# Mutating a minibinder against the Mini-circle protein

The target is the Mini-circle protein: MDTIPDENYAASWEGERPEPPRVASEREILTSTLDWHRRTFELKCQGLTPEQMALRSVEPSSMSLHGLLRHLTGVERWWFRLQFAGEDVPLLYYSDEWPEQDFEDLSGDVEEAWAAWRAECARAREIVAAASLDDTGTSRRGGEPFSLRWLLTHHIAEYARHAGHADLLRERIDGRTGH

The starting binder is: GDENLDGLDDAELIRKARAYLRRLRDAPVTAEQARYIHRMVVKIARLSTDPEASAKVLEDLRYPYLDFKYSGRGV

Structure prediction before any mutation:
Amino acid sequence: MDTIPDENYAASWEGERPEPPRVASEREILTSTLDWHRRTFELKCQGLTPEQMALRSVEPSSMSLHGLLRHLTGVERWWFRLQFAGEDVPLLYYSDEWPEQDFEDLSGDVEEAWAAWRAECARAREIVAAASLDDTGTSRRGGEPFSLRWLLTHHIAEYARHAGHADLLRERIDGRTGH
Amino acid sequence: GDENLDGLDDAELIRKARAYLRRLRDAPVTAEQARYIHRMVVKIARLSTDPEASAKVLEDLRYPYLDFKYSGRGV
């Protein structure tokens, strides 16, 4: 009796996702793992329409994949450009008048959000490439220092947690699952 | 604490926010604190009476809020 594969199971998403090495320098392990998680979030959104990206599909949560994309884009700028590198750039998908706009304002073009995300990730990679793991940035809240090593570890966890949210959101949208 | 922000005039709201900021410690803010800070930020961002005072207080409120929001504690 042959079994029919579960069409909703995505054992392998379409597109490249290089596997991080298990034996490498600390820098290579951290940066490749972060990039793997960045790519994983992107893959978990593949093939969805803008309307599907905006669905808040796991009630009572207001999270959507579009909102998570905007949130993660803001997180990239906040940690790497504003706090670690000290760049004088505005916050993304945030204003004092509307602090939750990342998750709440889904009226914009999702492709603009993808472009912004790619640009912030590219700048973050440049910053990381130019720095030592022992170099420090400073928190905007109180000037507390943090190392790039700490930031990379923290940022991996940020993406991993939200990938878990993305899995459940995706499954509720169209039943698709996968690592 | 005193979480009522309704009916305050511009000066009272600014004073309340400054008093709150003095009570905040360097420790990570809690979800309850972040919600209160969020309400203050939104209200103060809409003030027009003293833009320099508003901008200063907003800057000081913004960063504890963002520290919470972007550190995985804000789910």

All structures and binding outcomes here come from computation rather than measurement.

## 1. L66K

Changing L to K at position 66, in the binder's third helix, probably makes binding far looser than in the parent sequence. L66 rests against target W78, L91 and Y94, whereas the lysine variant cannot be placed reliably on the target. The likely reason is the cost of pushing a charged amine into a hydrophobic patch.

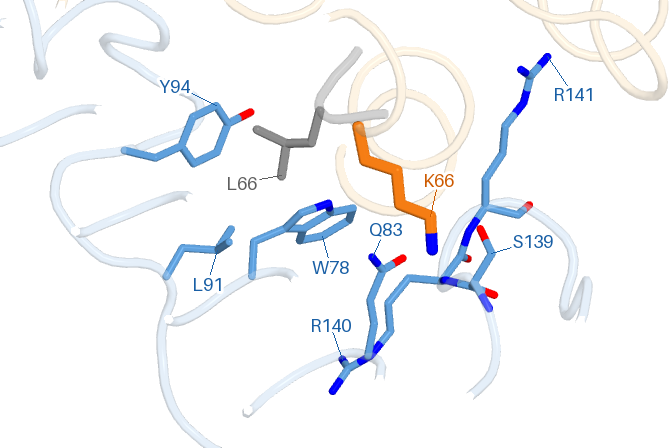
L to K at position 66, overlaid on the parent pose near target W78, L91 and Y94, with the old side chain gray, the new one orange and target residues blue. These views use one predicted model apiece and draw its polar contacts as dashes; the text goes by what most predictions agree on, which may be fewer bonds.

## 2. L58E and Y65L

When L to E at position 58 and Y to L at position 65 are introduced in helix 3, the modelled complex is weaker. L58 lies against target D96, so glutamate brings like charges together. Y65 covers target Y94 and P99 and hydrogen-bonds to E100, while leucine only grazes Y94. Binder V42 and A45 also lose their packing, despite new contacts from H38 and K69. Either mutation could be responsible.

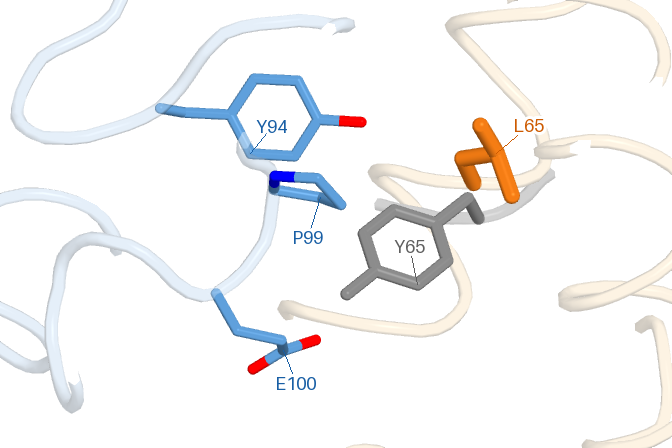
Y to L at position 65, beside target Y94, P99 and E100.

## 3. D67Q

Predicted affinity for the variant with D to Q at position 67 goes down sharply. In the parent, this helix 3 aspartate lies against target R141 and forms a salt bridge with it. Neutral glutamine cannot supply that charge pairing, which plausibly explains why no dependable binding arrangement emerges.

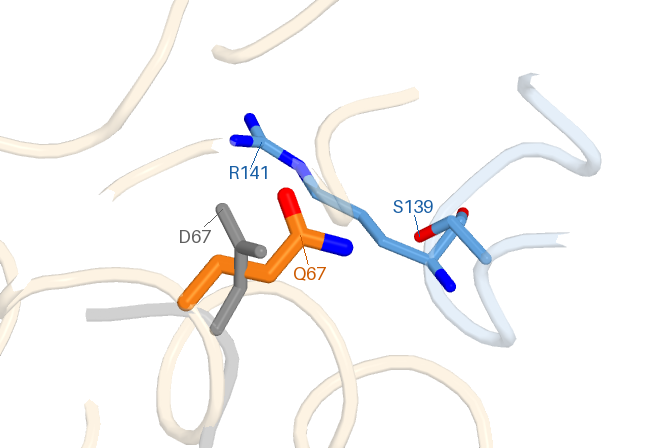
D to Q at position 67, overlaid on the parent pose near target S139 and R141.

## 4. V42G and D67F

The computed effect of V to G at position 42 with D to F at position 67 is strongly negative, and the binder's placement becomes uncertain. Glycine removes the side chain that meets target P99 and may destabilize helix 2. Phenylalanine removes the charge facing target R141. Since the previous variant suggests that losing D67 is costly enough alone, the role of V42 remains open.

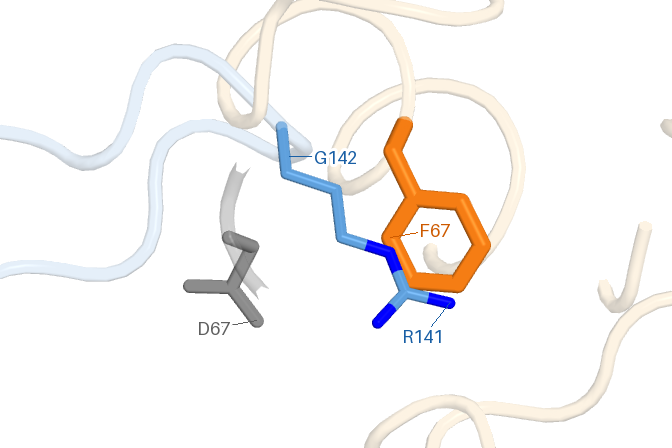
D to F at position 67, overlaid on the parent pose near target R141 and G142.

## 5. R15E

For R to E at position 15, predicted binding is essentially unchanged relative to the parent sequence, which is kept. Neither side chain makes a lasting target contact from this site in helix 1, which probably explains why a charge reversal is tolerated.

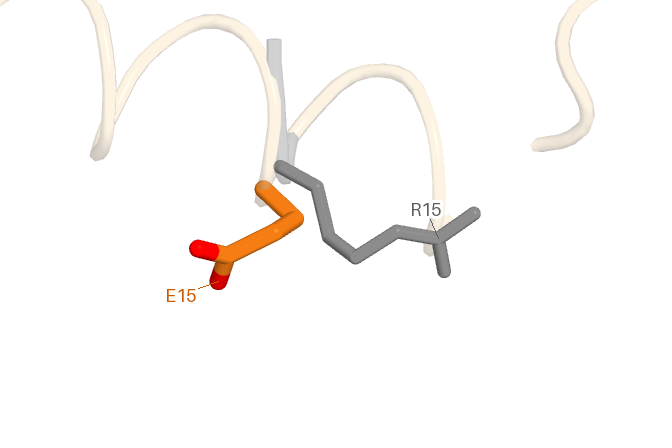
R to E at position 15, with no target residue near enough to draw.

## 6. V29L

Following V to L at position 29, expected affinity increases, and this variant becomes the parent sequence. The residue lies in the loop before helix 2, and both side chains merely brush target R141. Leucine might support the loop better, but the contacts do not explain the gain.

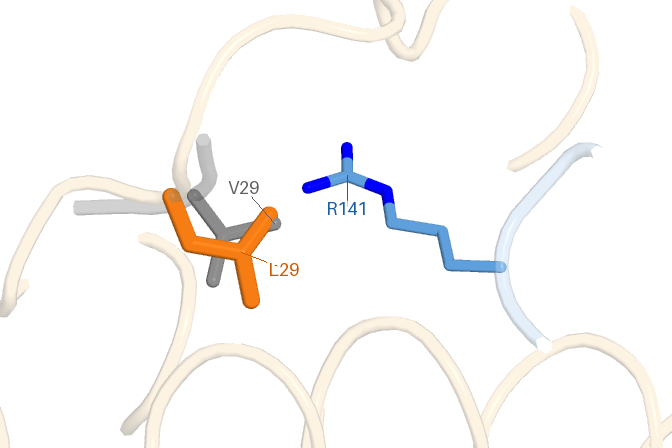
V to L at position 29, beside target R141.

## 7. A27Q

With A to Q at position 27, predicted binding is probably indistinguishable from the parent's, and the mutation is not retained. This loop residue hydrogen-bonds to target R141 through its backbone, which glutamine does as well as alanine. New packing between binder V75 and target F103 brings no evident benefit.

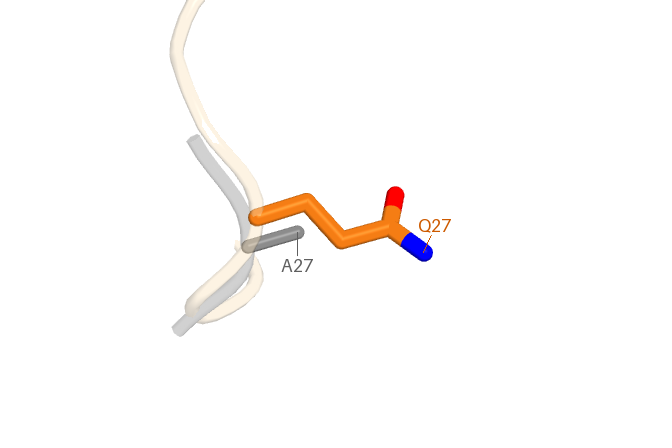
A to Q at position 27, with no target residue near enough to draw.

## 8. Y63W and Y70H

When Y to W at position 63 and Y to H at position 70 enter helix 3, the predicted complex is much weaker. Tryptophan keeps the contacts of Y63 with target W78, R140 and R141, and adds L91. Histidine retains packing on target V75 and W78 and the backbone hydrogen bond to W79, but loses H71 and G74. The smaller, more polar ring may fill this site poorly, although the tryptophan could also be at fault.

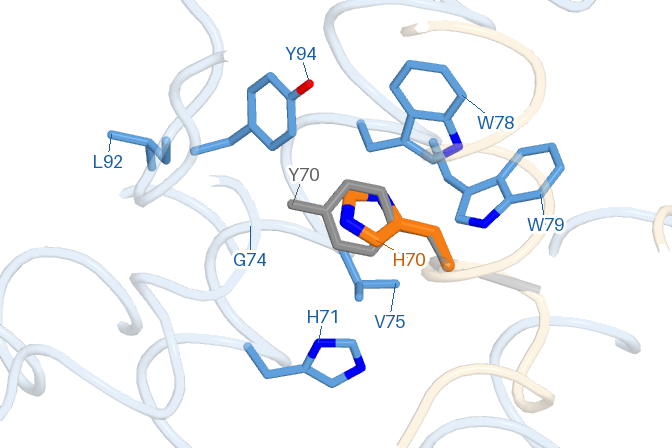
Y to H at position 70, among target H71, G74, V75, W78 and W79.

## 9. L29Y and Y70V

Predicted affinity goes down steeply for L to Y at position 29 combined with Y to V at position 70. No trustworthy complex is obtained. Valine is probably too short to span target H71, G74, V75 and W78 as Y70 does, while tyrosine may crowd the binder loop near target R141. Their effects cannot be separated.

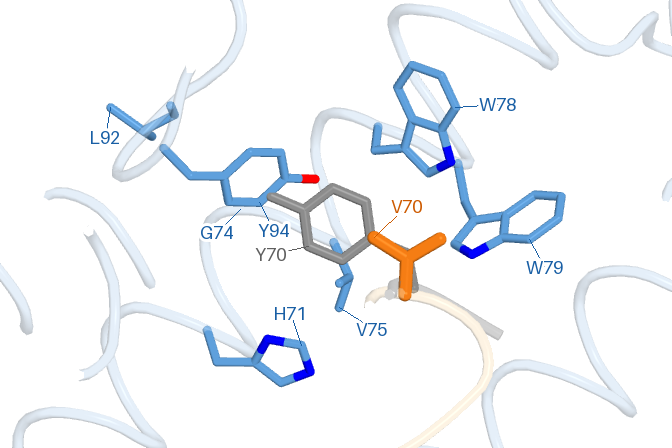
Y to V at position 70, near target H71, G74, V75 and W78.

## 10. L29E

The modelled effect of L to E at position 29 is strongly negative. Glutamate makes no lasting target contact, even with positively charged R141 nearby. The backbone hydrogen bond to R141 shifts from binder A27 to D26, and D67 loses both its packing and its salt bridge there. A charge at position 29 thus appears to disturb how neighboring residues hold this arginine.

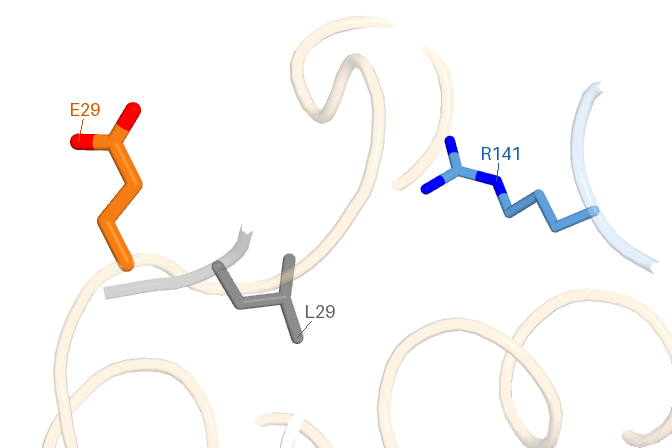
L to E at position 29, near target R141.

## 11. Y65K

For Y to K at position 65, computed binding is greatly weakened relative to the parent sequence, and no convincing pose remains. Lysine could in principle pair with target E100, but it lacks the flat ring that rests on Y94 and P99. Aromatic packing seems to matter more here than complementary charge.

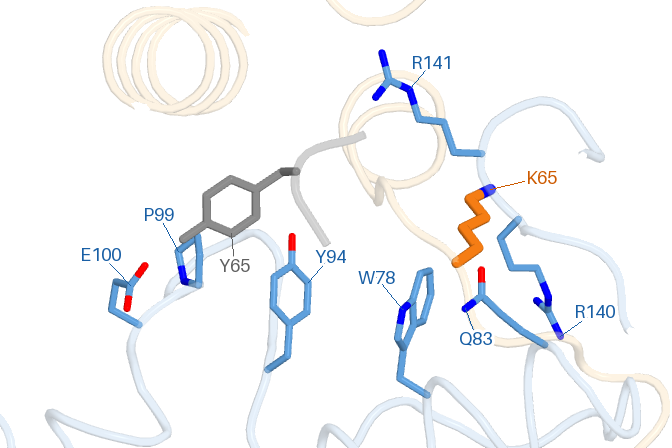
Y to K at position 65, overlaid on the parent pose near target Y94, P99 and E100.

## 12. Y63W and K69R

Following Y to W at position 63 and K to R at position 69, expected affinity decreases greatly, leaving the pose unresolved. In the parent, K69 reaches from helix 3 to form salt bridges with target E100 and D102. Arginine keeps the charge, but both replacements are bulkier, and either might fit poorly.

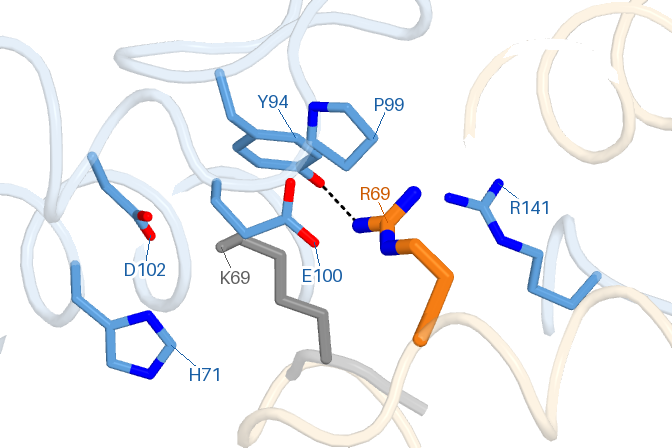
K to R at position 69, near target H71, E100 and D102.

## 13. L66I and K69Q

Pairing L to I at position 66 with K to Q at position 69 probably makes binding far looser. Isoleucine still meets target W78, L91 and Y94, but glutamine gives up the salt bridges and only skims target H71. Binder Y65 also loses its hydrogen bond to target E100, while H38 gains one. Lost charge pairing is the likelier cause, though isoleucine's branching may also strain the helix.

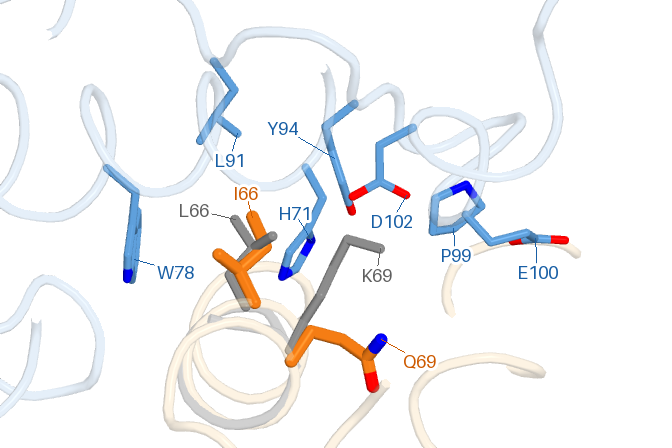
L to I at position 66 and K to Q at position 69, near target W78, L91, Y94, E100 and D102.

## 14. Y63W and Y65M

When Y to W at position 63 accompanies Y to M at position 65, the modelled complex is much weaker. Tryptophan preserves the contacts of Y63, whereas methionine hardly reaches target Y94 and loses P99 and E100. Binder V42 and A45 lose contact with target P99 and D96, respectively. This echoes the leucine variant and points toward position 65, although W63 is never tested alone.

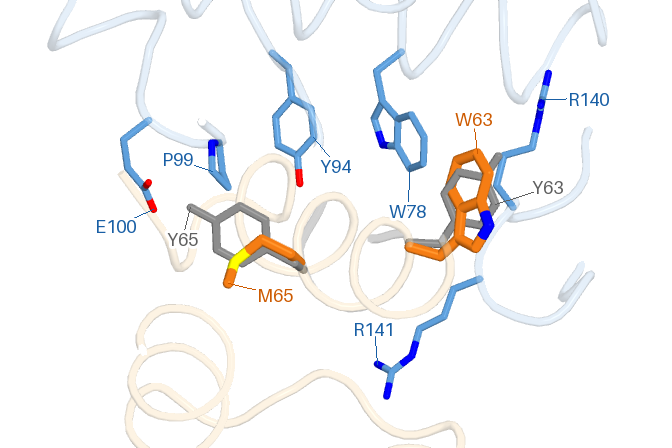
Y to W at position 63 and Y to M at position 65, near target W78, Y94, P99, E100 and R141.

## 15. A27Q and L47D

Predicted affinity goes up for A to Q at position 27 with L to D at position 47, and both are retained. Q27 keeps the backbone hydrogen bond to target R141, and position 47, in helix 2, makes no lasting target contact before or after. Elsewhere in that helix, H38 gains packing and a hydrogen bond with target E100, and R46 hydrogen-bonds to the backbone of target E97. Binder L58 leaves target D96, and K69 loses its salt bridge to E100. Since Q27 alone is neutral, D47 or the combination probably helps indirectly, perhaps by adjusting helix 2.

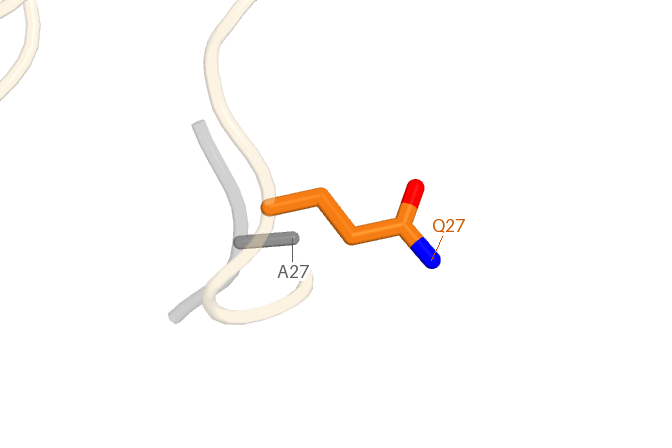
A to Q at position 27, with no target residue near enough to draw.

## What the target wants

The best design overall is predicted to bind more tightly than the start, and its interface is modelled with confidence. It carries Q27, L29 and D47: GDENLDGLDDAELIRKARAYLRRLRDQPLTAEQARYIHRMVVKIARDSTDPEASAKVLEDLRYPYLDFKYSGRGV

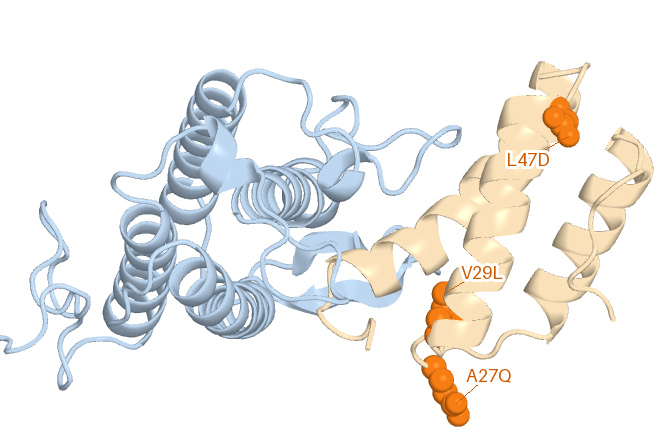
The final complex, with the target pale blue, the binder pale orange and side chains that differ from the start as orange spheres.

The predictions favor preserving helix 3 as the core of the interface. Single mutations support hydrophobic L66 against target W78, L91 and Y94, aromatic Y65 against Y94 and P99, and acidic D67 against R141. Paired mutations suggest, less firmly, keeping Y63 beside target W78, R140 and R141, Y70 across H71 to W78, and positive K69 near D102.

Around this core, the predictions favor leucine at position 29, backbone hydrogen bonds from the binder loop to target R141, and helix 2 contacts along target D96 to E100. Both gains come from side chains with little direct target contact, so supporting positions deserve attention. The changes to avoid are lysine at 65 or 66, loss of the negative charge at 67, glutamate at 29 and, more tentatively, smaller side chains at 65 or 70.